# Swaps in a minibinder against a 2Fe-2S ferredoxin-type protein

The starting design is a helical, 94-residue minibinder against a 2Fe-2S ferredoxin-type domain-containing protein. All structures and outcomes here are computed, not measured in an assay.

Target sequence: MSIYRLRFRLNGADQDLRVPAERLLSDLLRDDLGLTGTKIGCGVGVCGACTVLVDDVPVTSCLLLAAQAEGRSIRTIEGIADGDRLTALQRAFITEGGFQCGICTPGQIVSATALLERSAHPAEGEIRDWMKGNLCRCTGYYGILRAVRAAAEASA

Starting binder: DSEERIQLYYYFRKIVQYHLLEKLGILSDEETNRKVNKIYDGKLKDVVKEFVKNALESVLKRIEKVRENLKKQGMSRDEMIEAMFLNVDRIFDQ

Folding the sequences together gives this model.
Amino acid sequence: MSIYRLRFRLNGADQDLRVPAERLLSDLLRDDLGLTGTKIGCGVGVCGACTVLVDDVPVTSCLLLAAQAEGRSIRTIEGIADGDRLTALQRAFITEGGFQCGICTPGQIVSATALLERSAHPAEGEIRDWMKGNLCRCTGYYGILRAVRAAAEASA
Amino acid sequence: DSEERIQLYYYFRKIVQYHLLEKLGILSDEETNRKVNKIYDGKLKDVVKEFVKNALESVLKRIEKVRENLKKQGMSRDEMIEAMFLNVDRIFDQ
Repeated sequence: MSIYRLRFRLNGADQDLRVPAERLLSDLLRDDLGLTGTKIGCGVGVCGACTVLVDDVPVTSCLLLAAQAEGRSIRTIEGIADGDRLTALQRAFITEGGFQCGICTPGQIVSATALLERSAHPAEGEIRDWMKGNLCRCTGYYGILRAVRAAAEASA
Repeated sequence: DSEERIQLYYYFRKIVQYHLLEKLGILSDEETNRKVNKIYDGKLKDVVKEFVKNALESVLKRIEKVRENLKKQGMSRDEMIEAMFLNVDRIFDQ
């Protein structure tokens, strides 16, 4: 089994690791680095629970080879938090009923973070289309919309 | 190197999607093999083929159980298909 020397930025810190060449990014994050905020729902790239940001783009990490992070900047849910403080988006998920279970919500927050970085006040249709990649039965569609809208208004 | 990363990201996920569609009954075994072989023969450099084959081994095991696992989570087949295509296209449509 080939070992790959992987160098990338993770949540603002440089990483230099030796990993099996076929290692999936979600497994690297959870099992090798202890960053268990990245959840694995389906494990096959469908549900979006494993979403992280790769160069600010939401990506399902369960189907990204860790070697593909070479030279890139990765943000996980742990890196989106403001130190010990919840972000406006995290608080909005709690208050608007978007927070239903621990499996789907981290990926939703990561994905919605990328949306709000690109569009300060996204329309309902824009939120809906963006968030289709985070398929979750635990959190209601309207709860997600309310949470994203509330976070956008709070940062105004 | 940039081309190898595009091949690993895009086509690895496309191969996984074809196998998922087969497991979900959308593609036949013959259609799946034809589509996957087109990728191997026409889109992947030889060095990339080895990495794709090795990475697929673990993912294919997950695919064998996908229907049961997603049924437990209450996801519909149509929702799964829509999410799969969105999640593949994002990085290359940005």

Binder helix 1 lies against the target's Val59, Leu63 and Leu65. Helix 3 runs from target Ala21 toward the loop bearing Cys42, Val44 and Val46. Helix 4 spans target Val46 and a second loop bearing Lys132, Gly133 and Leu135. Each variant is built on the running best, initially this design, and compared with it.

## S58W

What S58W produces is weaker predicted binding. The binder's Ser58, on helix 3, only grazes target Leu24, and the tryptophan variant cannot be placed reliably. The large ring may lack room, though there are no contacts to confirm this. Ser58 stays.

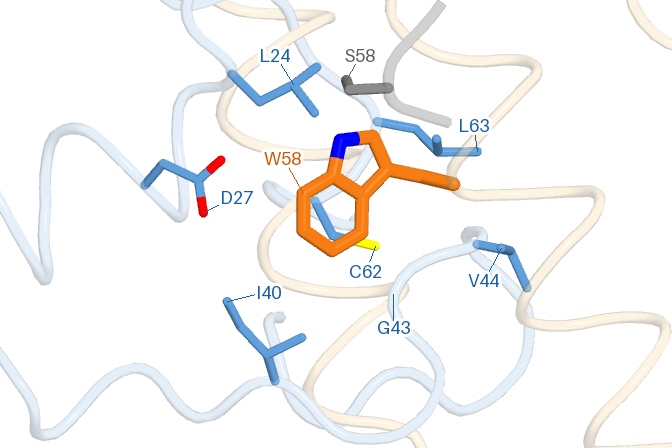
S58W overlaid on the earlier pose near target Leu24, Asp27 and Leu63, with the old side chain gray, the new one orange and target residues blue. Here and below, any dashes link polar atoms that lie close in one sampled model; a bond that most other predictions lack is treated as absent in the text.

## E82K and M84G

Should the binder carry E82K and M84G, its affinity is expected to fall. On helix 4, Glu82 forms a salt bridge with target Lys132, and Met84 rests against target Val46. The variant's pose is uncertain. Charge repulsion, lost packing and a helix loosened by glycine are all plausible, but the swaps cannot be judged separately. Neither is kept.

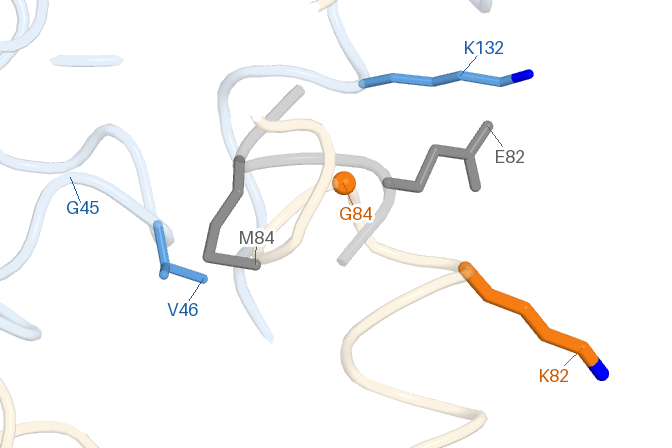
E82K and M84G overlaid on the earlier pose, with target Gly45, Val46 and Lys132.

## F51W

Predicted affinity after F51W: improved. On helix 3, Phe51 meets only target Ala21, whereas Trp51 also reaches Tyr4, Leu65 and Ala67. The broader ring probably covers this largely nonpolar patch better. Elsewhere, binder Asn54 gains contact with target Glu22, while binder Arg5 and Leu20 lose contacts. F51W enters the running best.

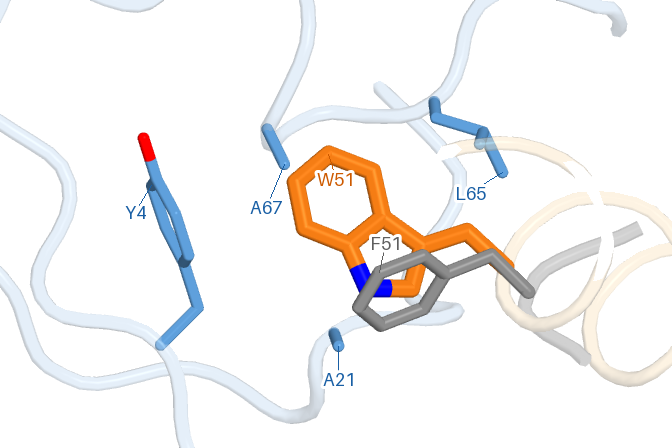
F51W among target Tyr4, Ala21, Leu65 and Ala67.

## V16E

When you put V16E into the binder, modelled affinity falls. Val16, on helix 1, sits against target Leu63, and no dependable pose emerges with glutamate. Burying a charge against leucine would be costly, which may explain the result. Val16 stays.

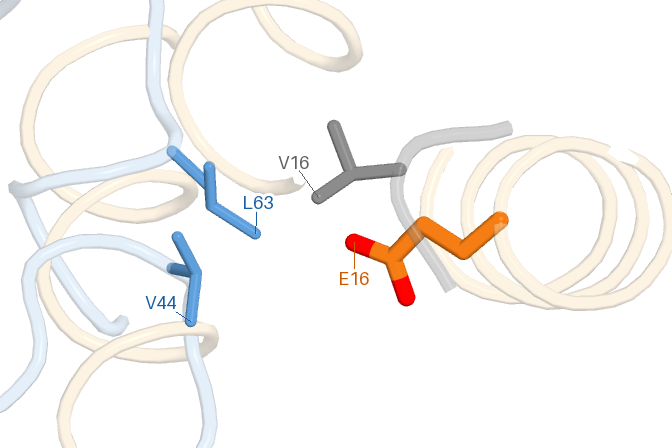
V16E overlaid on the earlier pose, beside target Val44 and Leu63.

## L70F

L70F is predicted to make a tighter binder than the running best. Leu70, on helix 3, has no consistent target contact at this stage, while Phe70 lies against target Cys42 and Val46. The aromatic ring appears to bridge the gap to that loop. Binder Arg5 also gains a backbone hydrogen bond to target Gln68 and no longer sits near the like-charged Arg72. L70F is carried forward.

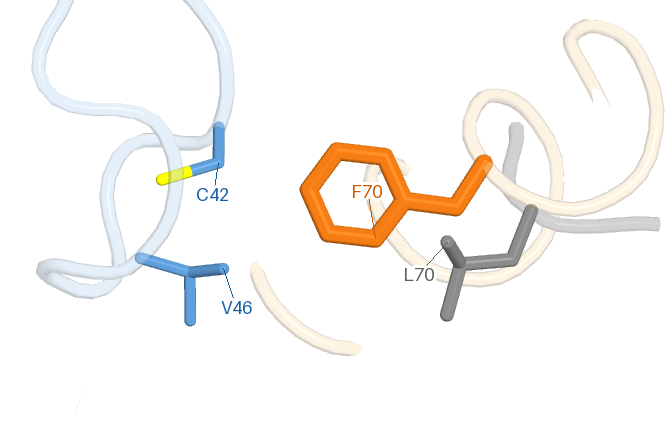
L70F beside target Cys42 and Val46, with the old binder overlaid on the new pose.

## V16I

With V16I, the binder is expected to bind less readily. Isoleucine touches target Leu63 as valine does, but the pose shifts: binder Arg5 and Leu8 lose target Gln68, and binder Tyr9 loses target Leu64. Even this small addition of bulk may displace helix 1. Val16 is retained.

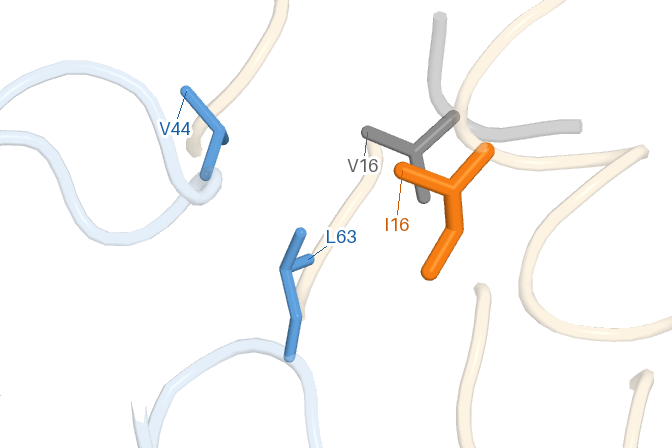
V16I beside target Val44 and Leu63.

## L86Y

What L86Y produces is essentially unaltered predicted binding. On helix 4, Tyr86 keeps leucine's contacts with target Lys132 and Gly133 and adds a hydrogen bond to the backbone of Asp129. Binder Arg5 again approaches target Arg72. The new bond may do little more than replace one with water. Leu86 stays.

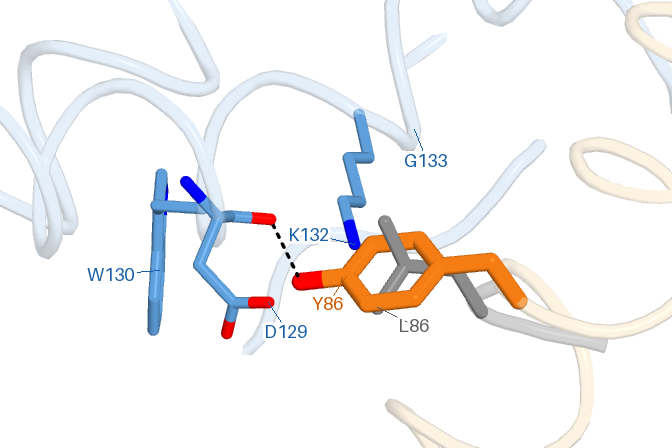
L86Y with target Asp129, Trp130, Lys132 and Gly133.

## R62Q and Q73L

Should the binder carry R62Q and Q73L, both on helix 3, its affinity is predicted to rise. Gln62 gives up arginine's salt bridge to target Asp27 and its contact with Gly43. Gln73 only brushes target Arg137, whereas Leu73 settles onto Cys42 and Val46, a reasonable nonpolar match. The pose shifts and other contacts rearrange, so this comparison credits neither swap alone. Both join the running best.

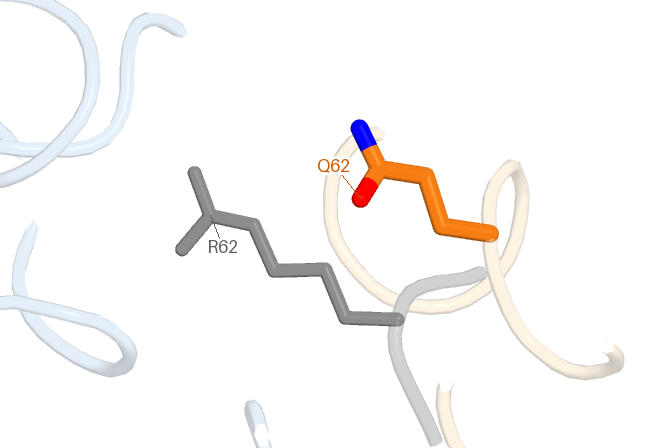
R62Q with the old binder overlaid on the new pose and no target residue near enough to draw.

## Q62R

Computed affinity after Q62R: about unchanged. Unlike the unengaged glutamine, the restored arginine pairs with target Asp27 and hydrogen-bonds to the backbones of Gly43 and Cys62. Removing Arg62 therefore seems unnecessary for the preceding gain. Its polar contacts may only repay the cost of shedding water. The running best keeps Gln62.

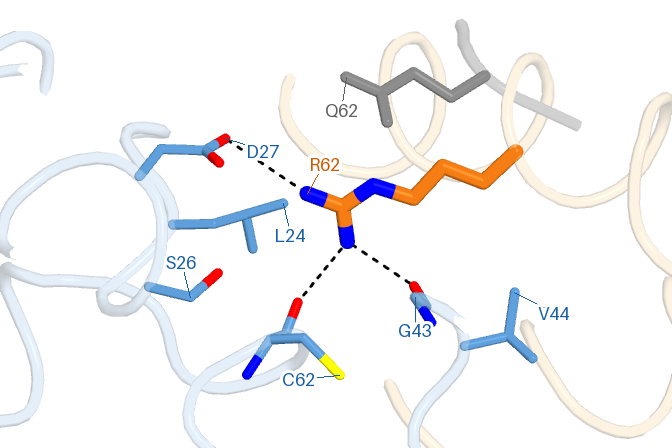
Q62R near target Asp27, Gly43 and Cys62.

## L86V

When you put L86V into the binder, predicted affinity falls sharply. Leu86 leans on target Lys132, while the shorter valine meets Gly133 instead. The binder shifts, gaining some contacts, but its Phe12, Leu20 and Trp51 lose target Gln68, Leu63 and Leu65, respectively. The penalty may come from this reseating more than from valine's own fit. The swap is not kept.

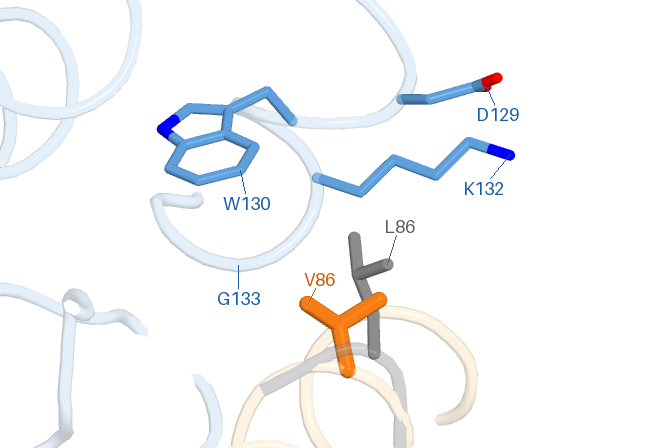
L86V with target Asp129, Trp130, Lys132 and Gly133.

## L20A and W51F

L20A and W51F together are predicted to make a looser binder. On helix 1, Leu20 contacts target Val44 and Leu63, but alanine hardly reaches Val44. Trp51 here contacts target Leu65 and Gln68, but phenylalanine only skims Ala21. The pose also moves. Lost nonpolar packing is a likely cause, consistent with F51W, though each swap's share is unknown. Both are dropped.

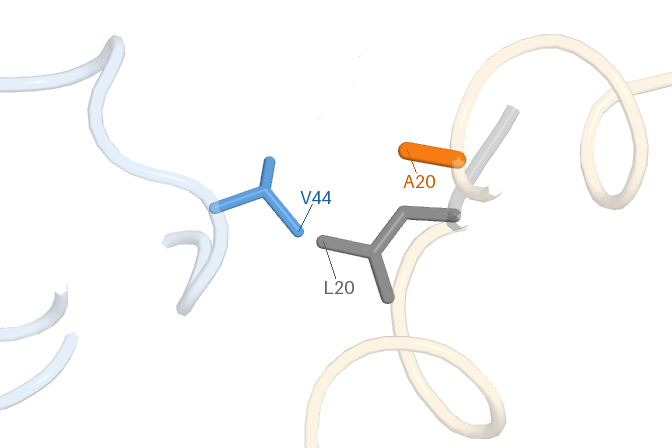
L20A beside target Val44, with the old binder overlaid on the new pose.

## M80R and E82N

With M80R and E82N, the binder is expected to bind far less readily. On helix 4, Met80 covers target Val46, while Glu82 now has only marginal contact with target Lys132. The variant has no trustworthy pose. A charged arginine facing valine is a plausible problem, but neither swap is tested alone. The running best stands.

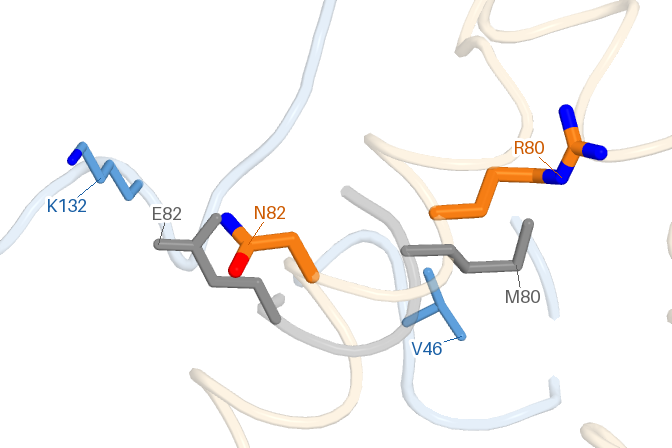
M80R and E82N with target Val46 and Lys132.

## L73Q

What L73Q produces is much the same predicted binding, in a different pose. Leucine's contacts with target Cys42 and Val46 give way to a backbone hydrogen bond to Arg128 and contact with Leu135. Reversing either half of the R62Q and Q73L pair thus changes little, and the contacts do not explain their joint gain. Leu73 stays.

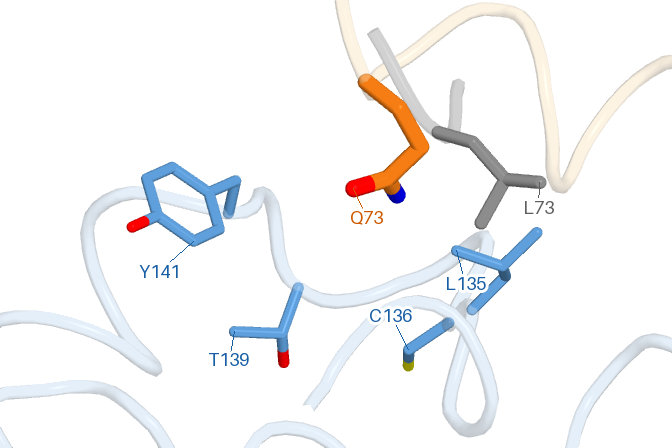
L73Q near target Leu135, Cys136, Thr139 and Tyr141, with the old binder overlaid on the new pose.

## V52F and L86V

Should the binder carry V52F and L86V, its affinity is predicted to rise greatly. Val52, on helix 3, makes no lasting target contact, but Phe52 reaches target Leu65. Val86 touches target Gly133 as well as Lys132. In the shifted pose, binder Phe12 gains target Leu63 and Leu65, while binder Trp51 leaves Leu65.

L86V alone fares far worse on the same background, so the difference points to Phe52, probably through aromatic packing and the accompanying change in seating. Whether valine helps alongside it is untested. Both swaps are carried forward.

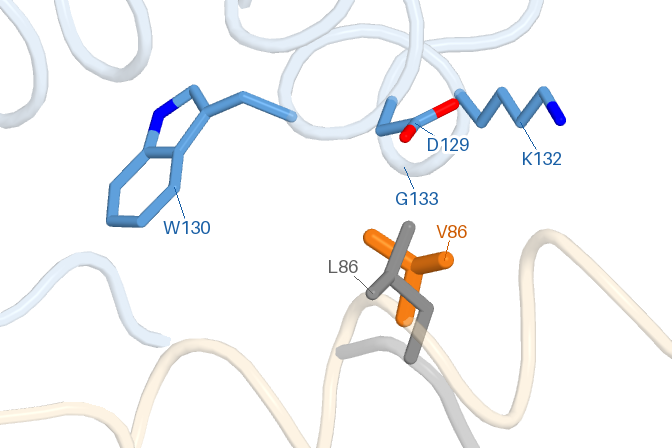
L86V in the paired variant, with target Asp129, Trp130, Lys132 and Gly133.

## A83F

Predicted affinity after A83F: greatly reduced. Ala83, on helix 4, nestles against target Val46 and Leu135, and the phenylalanine variant cannot be positioned with confidence. The space probably fits a methyl group but not a ring. Ala83 stays.

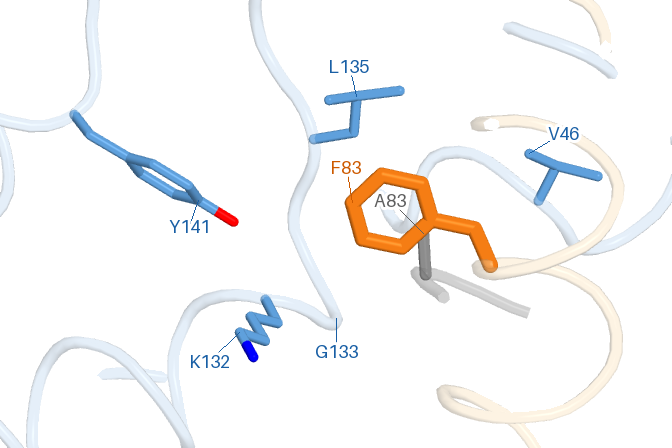
A83F among target Val46, Gly133, Leu135 and Tyr141.

## The design with F51W, V52F, R62Q, L70F, Q73L and L86V

The overall best carries these swaps. It has a confidently modelled interface and is predicted to bind far better than the start.

Final binder: DSEERIQLYYYFRKIVQYHLLEKLGILSDEETNRKVNKIYDGKLKDVVKEWFKNALESVLKQIEKVRENFKKLGMSRDEMIEAMFVNVDRIFDQ

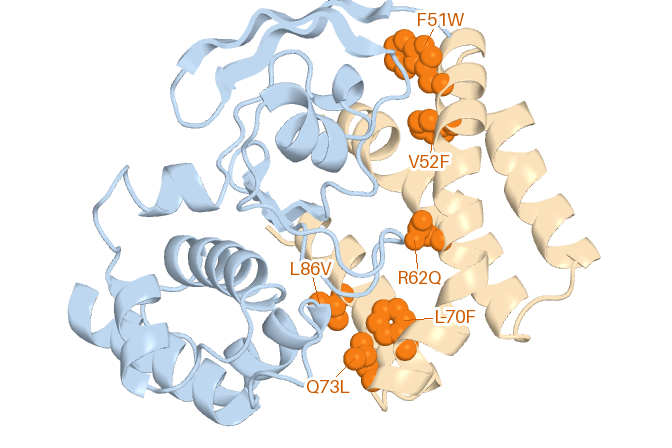
The final complex, with the target pale blue, the binder pale orange and side chains that differ from the start as orange spheres.

## What this target wants from a binder

The predictions favor aromatic side chains on binder helix 3: Trp51 against target Tyr4, Ala21 and Ala67, Phe52 against target Leu65, and Phe70 against target Cys42, Val46 and Cys47. Compact nonpolar residues are preferred at binder Val16, facing target Leu63, and binder Ala83, facing target Val46 and Leu135.

The binder's Leu20, Met80, Met84 and salt-bridging Glu82 look worth keeping, although that evidence comes from paired swaps. Its Arg13, Asn87 and Arg90 hydrogen-bond to the target backbone but are never varied. Binder position 62 tolerates arginine or glutamine, and 73 leucine or glutamine, when changed singly. Position 86 accepts leucine or tyrosine, with valine faring well only alongside Phe52.

On the binder, the predictions argue against large rings at 58 and 83, a negative charge or extra bulk at 16, and a smaller ring at 51.